# Reading a binding site on Streptomyces alpha-galactosidase, one replacement at a time

What does a binder find on this target? The most distinctive feature is a tryptophan, broad, flat and aromatic, that closes the chain. The target is alpha-galactosidase from Streptomyces, an enzyme of a family that clips galactose from larger sugars, and the sequence shown may be only one domain of it.

Target sequence: MIKRAWSRAAALAGGTAAVLAMTAVTAAPAQAAYWGNWHILAYSDQCLDGSVSQGVRLNSCNGGSHQTWTKFGGYYGQIKHYQSGKCLDGSVSQGVRLKNCNGGSYQQWYPADNGDIVHYQSGKCLDGSVSQGVRLKDCNLGVYQGWW

The binder is a small helical protein of 94 residues. Every structure and every outcome below is computed; none is measured.

Starting binder sequence: MEKVTRDEAVTIFMFSAFGFVDENFSEDDFTKEELAKIYKPFITFAKVVYEKYKDSTDEEFLKISKRILKKRFGTREDLLKLGNGEVDLEKYAN

Structure prediction before any mutation:
Amino acid sequence: MIKRAWSRAAALAGGTAAVLAMTAVTAAPAQAAYWGNWHILAYSDQCLDGSVSQGVRLNSCNGGSHQTWTKFGGYYGQIKHYQSGKCLDGSVSQGVRLKNCNGGSYQQWYPADNGDIVHYQSGKCLDGSVSQGVRLKDCNLGVYQGWW
Amino acid sequence: MEKVTRDEAVTIFMFSAFGFVDENFSEDDFTKEELAKIYKPFITFAKVVYEKYKDSTDEEFLKISKRILKKRFGTREDLLKLGNGEVDLEKYAN
């Protein structure tokens, strides 16, 4: 489905444009953090969704506070959840969940130019499917790990 | 009107790309594996297109996105080249 236009006013005149010497072949410039939705490539209608009571999962995109997260790119940072004020937290043993923001390695995520979101502590990627939920998996360059 | 933000631009481009493929190709034109390889590079390409046209409004950026998709990806073979990493994304953003 083609979306006509987003009526949202842009909060920031953004970033620097100093990259036209064809350096864009391999790496995107770092992007300052802003609030938005994380869509997943595998589905046209699913977004990263969080609540304290139900954890982190995919749900139909609704633009609400439970689906509003900090978005950025090109560096490791915290992915903060608007509704709860908590941070995306991951470990191999306990999965992906919301926890109080602590700045630690389990809460550091790298949103790469190609759509991967790489977890600092484990080196794994954020992975989501409707059937299995949101979790950490070995990075595989697939659509279940394509975030935008 | 305000200039498109990066997030708005990527969103506009990605929905345009989904719509473009849906309107111009059928399920039988690609395997699931081929489609996965095609859609992932669109995320990167959206950012390249944004960097080139970031002075545009969201309405102008939508028209640019549709123009580029139609110009560059009109055949199955064009999309497979994208999926195989055989496309110069900076050049294709013109």

In the starting model, the target's Trp148 lies against Val10, Thr11, Met14, Phe15 and Phe18 on binder helix 1. Binder helix 2 adds Ile43, which reaches Trp148 and Leu41, and Lys40, which forms a salt bridge with the target's Asp116. Near the start of helix 1, Asp7 pairs with the target's Lys71. So the site mixes greasy surface with charge. Which parts of that arrangement can change? Each variant is compared with the parent, the best design so far.

## 1. Met14→Tyr

Met14 sits in the middle of helix 1. Can a tyrosine take its place? This variant ranks far worse, and the parent stays. In the parent, Met14 packs against the target's Trp148. With Tyr14, the model settles on no placement it trusts, so there are no new contacts to read. Tyrosine is bulkier and more rigid than methionine, and perhaps it does not fit the space beside the tryptophan.

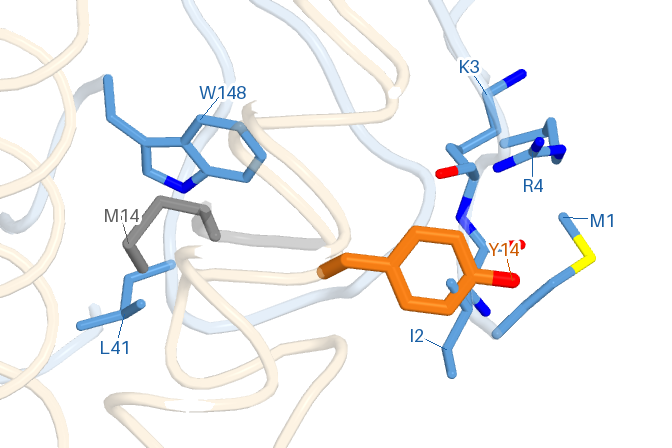
Close-up of Met14→Tyr laid onto the earlier pose, with the old side chain gray, the new one orange and target residues including Arg4, Leu41 and Trp148 blue. Throughout, dashed lines are the polar contacts of just the one model drawn; the text follows the consensus of the predictions, so the two can differ.

## 2. Glu8→Lys + Lys40→Ala + Asp88→Asn

What if helix 1, helix 2 and a loop near the binder's end each change at once? The variant is predicted to bind far worse, so the parent is kept. Glu8 rests on the target's Trp6, and Asp88 has no steady contact. Lys40 does more: it packs on Leu41, Gly115 and Gly146 and pairs with Asp116. Alanine carries no charge and cannot keep that pairing, which is a likely part of the loss. Still, the model gives no dependable pose, and three replacements share the result.

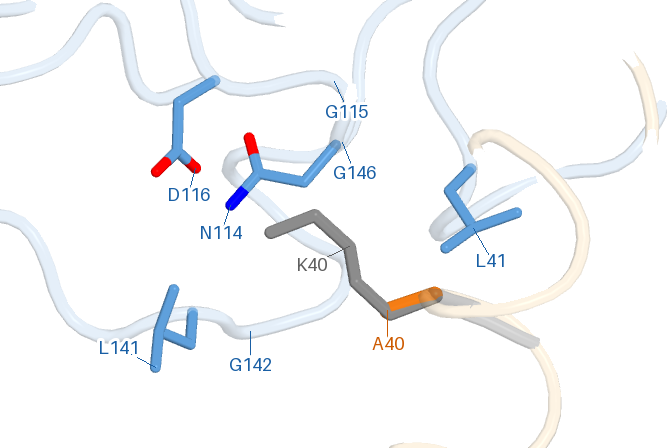
Close-up of Lys40→Ala laid onto the earlier pose, with target residues including Leu41, Asp116 and Gly146.

## 3. Phe15→Glu + Lys40→Arg + Thr44→Ile

Here one aromatic residue becomes acidic, one basic residue is exchanged for another, and one polar residue turns greasy. How does the trio fare? It ranks better and becomes the new parent. Glu15 only grazes Trp148, where Phe15 had packed. Arg40 keeps the salt bridge with Asp116, and its side chain now hydrogen-bonds to the backbone of the target's Asn114, Leu141 and Gly142. Ile44 packs on Asn114, which Thr44 hardly met. Arginine can form several hydrogen bonds at once, so it may outweigh the lost aromatic contact, but the pose also shifts and no single replacement earns the credit.

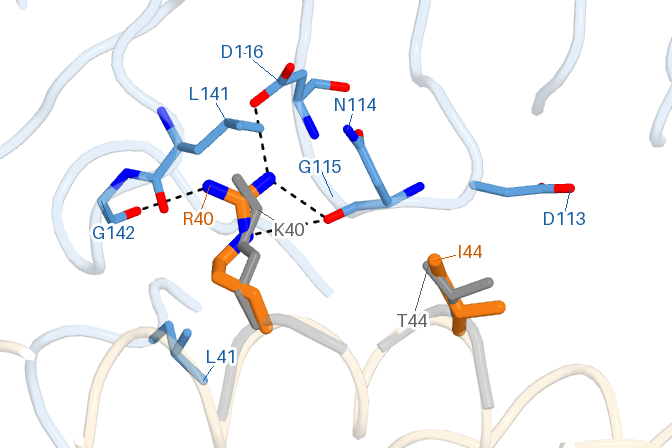
Close-up of Lys40→Arg and Thr44→Ile, with target residues including Asn114, Asp116, Leu141 and Gly142.

## 4. Arg6→Lys + Lys47→Tyr

Arg6 lies near the start of helix 1 and Lys47 towards the end of helix 2. Does it matter which residues fill these places? The pair is predicted to be harmful, and the parent remains. Arg6 had hydrogen-bonded to the target's Gln31 and formed a salt bridge with Asp113; Lys6 keeps only the Gln31 contacts. Lys47 had also held Asp113, through its backbone, while Tyr47 finds no steady partner. A new hydrogen bond from Arg40 to the backbone of Gln145 does not rescue the ranking. Weaker pairing with the acidic Asp113 is a plausible cause, though the two replacements cannot be separated.

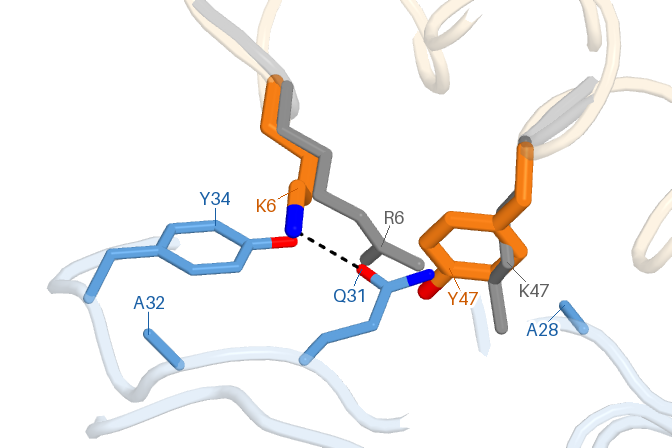
Close-up of Arg6→Lys and Lys47→Tyr, the old binder laid onto the new pose, with target residues including Gln31 and Tyr34.

## 5. Arg6→Tyr + Asp7→Glu + Ile43→Leu

Two of these replacements look gentle: aspartate to glutamate, isoleucine to leucine. Are they, in this company? The variant ranks worse, and the parent is unchanged. Tyr6 still packs on Gln31 but loses the salt bridge with Asp113. Glu7 stays on Tyr34 yet no longer pairs with Lys71, although its charge is the same. Leu43 keeps Trp148 and gives up Leu41, Gly115 and Gly146. Lys47 now pairs with Asp113, and Ala36 packs on Gly142, but these gains do not make up the difference. Small changes of shape may matter here; which of the three matters most is not shown.

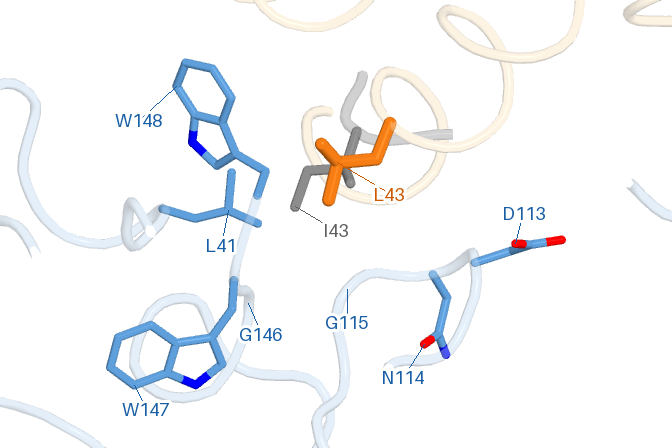
Close-up of Ile43→Leu, with target residues including Leu41, Gly115, Gly146 and Trp148.

## 6. Arg40→Ser

What does Arg40 contribute on its own? Replaced by serine with nothing else altered, it leaves a variant that ranks far worse, so the parent holds. Arg40 had paired with Asp116, hydrogen-bonded to the backbone of Asn114, Leu141 and Gly142, and packed on Leu41, Leu141 and Gly146. Serine is short and uncharged, so it cannot form the salt bridge, and the model finds no convincing pose. Because this replacement stands alone, the loss can be laid at position 40.

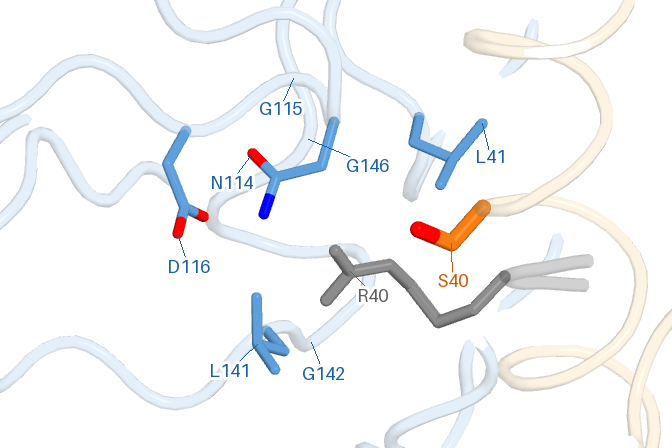
Close-up of Arg40→Ser, with target residues including Leu41, Asp116, Leu141 and Gly142.

## 7. Lys32→Glu

Lys32, on helix 2, has no steady contact with the target. Can reversing its charge make any difference? The replacement is predicted to be helpful, and the variant becomes the parent. Glu32 now packs on the target's Ile2, and the pose shifts. Lys47 gains a salt bridge with Asp113, Ile44 reaches Asp113, and Arg40 bonds to the backbone of Gln145, while Arg40 and Ile43 lose some packing. The Ile2 contact hardly calls for a negative charge, so the benefit may come through the shifted pose.

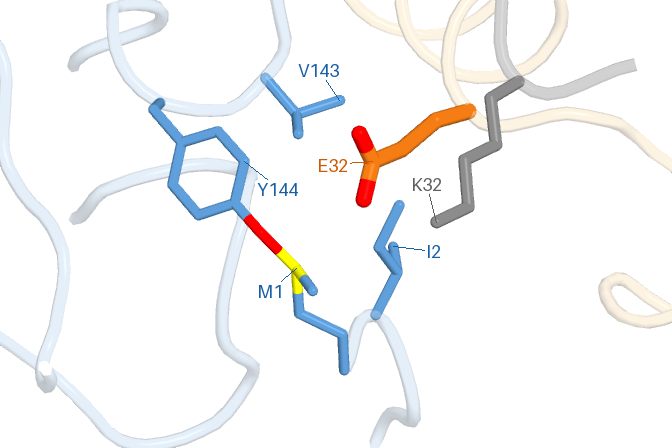
Close-up of Lys32→Glu, the old binder laid onto the new pose, with target residues Met1, Ile2, Val143 and Tyr144.

## 8. Glu32→Asp + Ile43→Arg

Suppose position 32 keeps its charge on a shorter side chain, while Ile43 becomes a long, charged arginine. What then? The variant is predicted to bind far worse, and the parent stays. Ile43 had nestled among Leu41, Asn114 and Trp148, and Glu32 had touched Ile2. No reliable pose emerges for the new pair. A charge placed among greasy neighbours is a reasonable suspect, but the shorter Asp32 is not cleared.

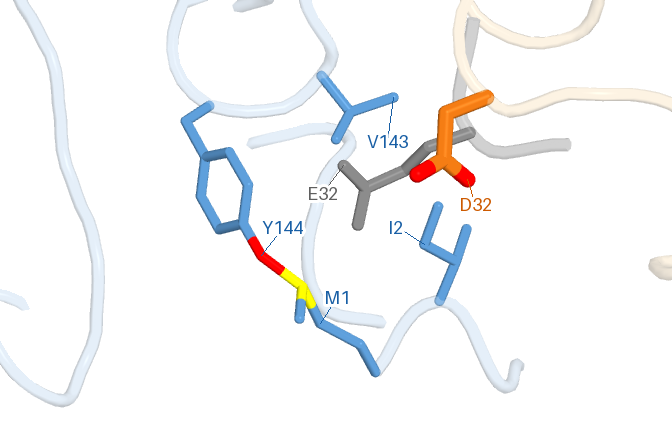
Close-up of Glu32→Asp laid onto the earlier pose, with target residues Met1, Ile2, Val143 and Tyr144.

## 9. Glu8→Gln + Gly19→Ala + Glu32→Ile

Would a greasy residue serve better at position 32, alongside two quiet replacements on helix 1? This variant ranks worse, and the parent is retained. Positions 8 and 19 have no steady contact before or after. Ile32 leaves Ile2 and packs instead on the target's Ala10, Ala11 and Leu12. Arg40 regains Leu41 and Ile43 regains Gly146, while Ile44 loses Asp113. By contacts alone this looks like a fair exchange, so they do not explain the result.

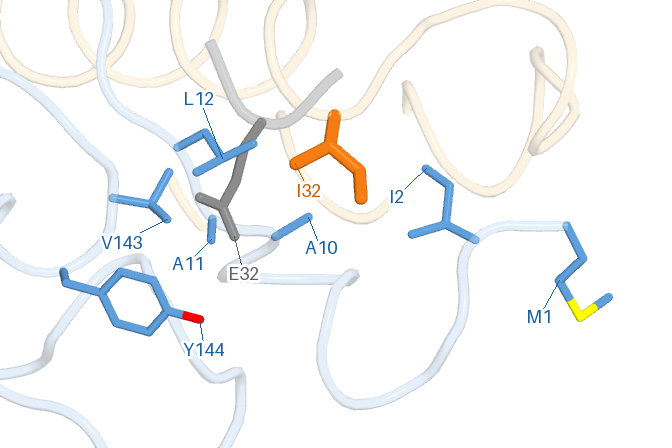
Close-up of Glu32→Ile, with target residues including Ile2, Ala10, Ala11 and Leu12.

## 10. Asp7→Asn + Arg40→Lys

Is a positive charge at position 40 enough, and does position 7 need its negative one? Together the two replacements rank far worse, and the parent is not displaced. Asn7 still packs on Tyr34 and hydrogen-bonds to the backbone of Trp35, but, being uncharged, it loses the salt bridge with Lys71. Lys40 keeps its pairing with Asp116 and its bonds to the backbone of Asn114 and Gln145, yet loses those to Leu141 and Gly142. Arg6, Glu32 and Ile44 each lose a contact too. The missing charge and the missing bonds are both plausible causes, and this variant cannot divide the blame.

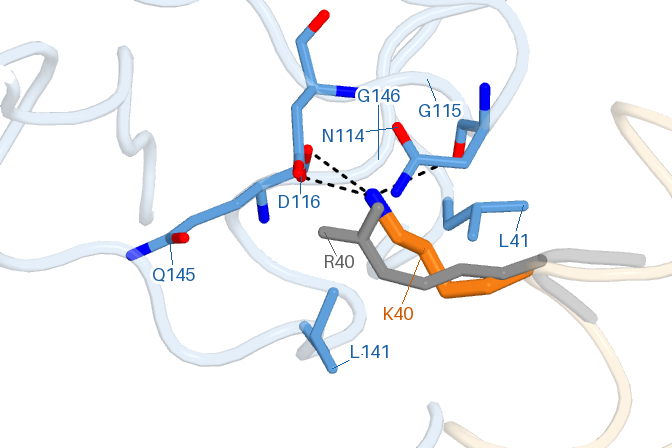
Close-up of Arg40→Lys, with target residues including Asn114, Asp116, Leu141 and Gln145.

## 11. Glu8→Gln + Gly83→Ala

Can replacements that never touch the target matter? Glu8 is on helix 1 and Gly83 on helix 4, and this pair ranks better and becomes the new parent. Neither position has a steady contact before or after. The pose shifts, and Glu32 even loses Ile2, so the contacts do not account for the gain. Alanine generally suits a helix better than glycine does, so a steadier helix 4 is one possible reason.

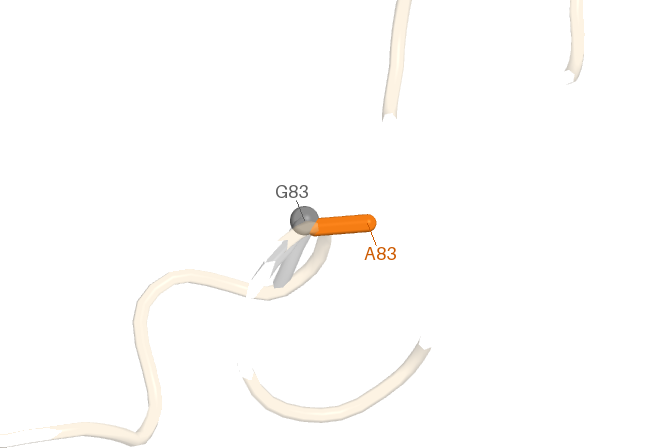
Close-up of Gly83→Ala, the old binder laid onto the new pose, with no target residue near enough to be drawn.

## 12. Asn24→Trp

If tryptophan is so useful on the target, does adding one to the binder at the end of helix 1 help? The replacement is predicted to be harmless: the variant ranks about level with the parent, which is kept. Asn24 has no steady contact, and neither does Trp24. A large aromatic side chain probably adds little where it meets nothing on the target.

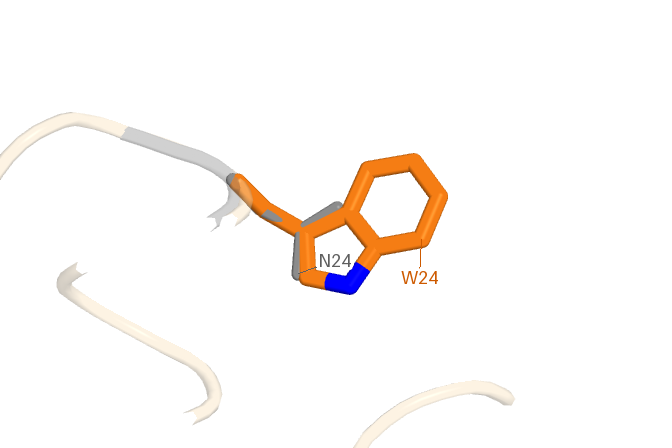
Close-up of Asn24→Trp, the old binder laid onto the new pose, with no target residue near enough to be drawn.

## 13. Asp22→Ser + Glu27→Leu + Glu86→Phe

Three acidic residues go at once. Does the binder miss them? It is predicted to bind worse, and the parent stays. Positions 22 and 86 have no steady contact in either model. Glu27, in a loop, had packed on the target's Arg4 and formed a salt bridge with it; Leu27 does neither. Losing that charge pairing is the likeliest explanation the contacts offer, although the other two replacements may contribute.

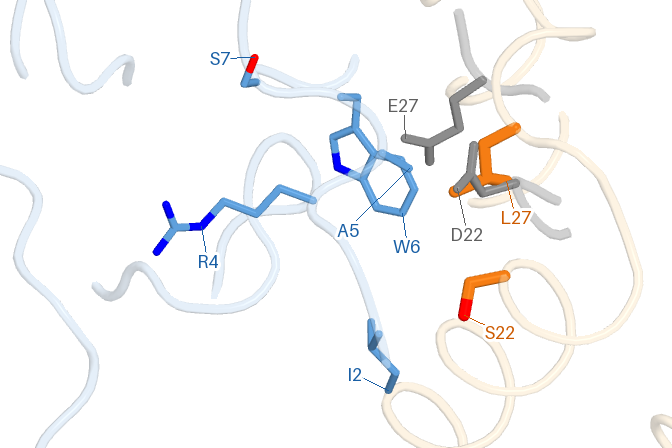
Close-up of Glu27→Leu and Asp22→Ser, with target residues including Ile2, Arg4 and Trp6.

## 14. Phe18→Leu + Asp78→Pro

Does Phe18 on helix 1 need its ring, and can helix 4 take a proline? The combination ranks far worse, leaving the parent in place. Phe18 had packed on Arg4, Leu41 and Trp148, whereas the smaller Leu18 only brushes Trp148. Asp7 gains a hydrogen bond to Tyr34, which does not compensate. Position 78 never touches the target, but proline often disrupts helices, so the lost aromatic packing and the proline both remain suspects.

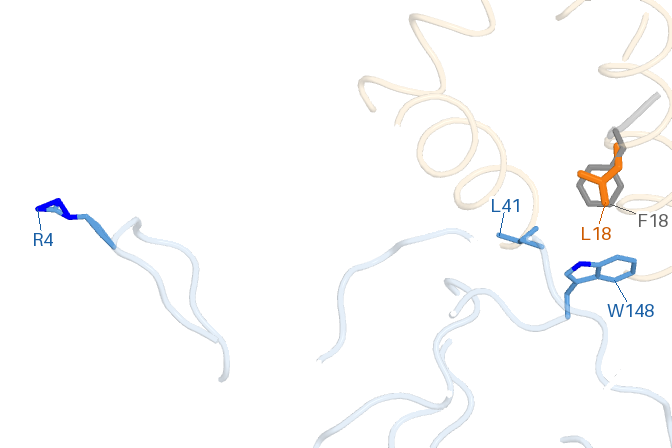
Close-up of Phe18→Leu, with target residues Arg4, Leu41 and Trp148.

## 15. Phe18→Gln + Arg40→Ser

And if Phe18 becomes polar while Arg40 again gives way to serine? The variant is predicted to bind far worse, and the parent is kept. Phe18 had covered Arg4, Leu41 and Trp148; Arg40 had paired with Asp116 and bonded to four backbone positions. No trustworthy pose replaces them. Arg40→Ser was already as damaging by itself in an earlier parent, so the loss of charge may suffice, and the share due to Gln18 stays unknown.

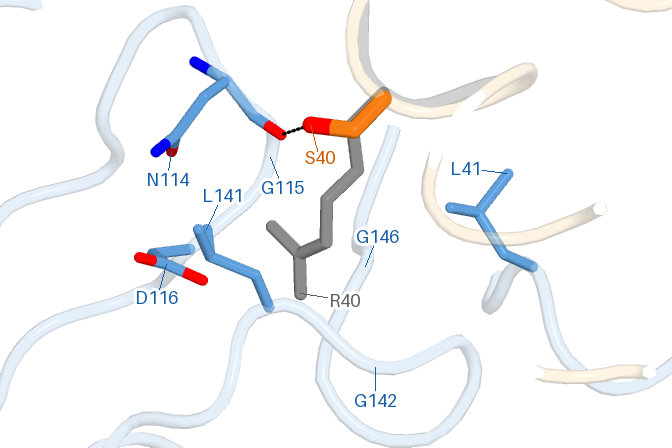
Close-up of Arg40→Ser, with target residues including Asn114, Asp116, Leu141 and Gly142.

## The overall best

Which design comes out ahead? It is the parent set by Glu8→Gln + Gly83→Ala, which also carries Phe15→Glu, Lys32→Glu, Lys40→Arg and Thr44→Ile. It is predicted to bind far better than the starting design.

Final binder sequence: MEKVTRDQAVTIFMESAFGFVDENFSEDDFTEEELAKIYRPFIIFAKVVYEKYKDSTDEEFLKISKRILKKRFGTREDLLKLANGEVDLEKYAN

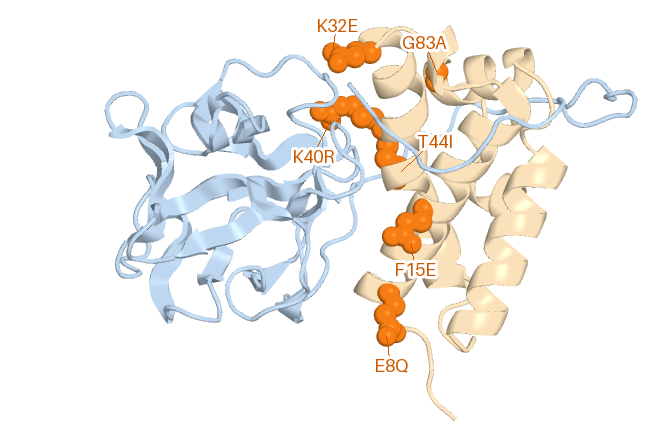
The whole final complex, target pale blue and binder pale orange, with the side chains that differ from the start as orange spheres.

## What this target wants from a binder

What should a designer take away? The predictions favor arginine at position 40, where it pairs with Asp116 and bonds to the backbone of Asn114, Leu141, Gly142 and Gln145. Serine alone is very costly there; alanine and lysine also appear in losing combinations.

Around Trp148 and Leu41, they favor fitted, greasy side chains: Met14, Phe18 and Ile43. Tyrosine at 14 fails on its own. Leucine or glutamine at 18, and leucine or arginine at 43, fail only in company, so those lessons are less certain. Not every nearby position must be greasy, since Glu15 belongs to a winning set.

Charge should answer charge at the edges: Asp7 for Lys71, Glu27 for Arg4, Lys47 for Asp113. Replacements at all three accompany losses, but none is tested alone. Arg6, which packs on Gln31 and Tyr34 in the final model, carries the same caution.

At position 32, glutamate is favored over lysine by a clean comparison. In the final model it meets Val143 and Tyr144, though its contacts vary between models. Away from the interface, bulk such as Trp24 brings no predicted gain, while Gln8 and Ala83 together help for reasons the contacts do not show. Above all, avoid short or uncharged residues at 40, and be wary of disturbing the packing around Trp148.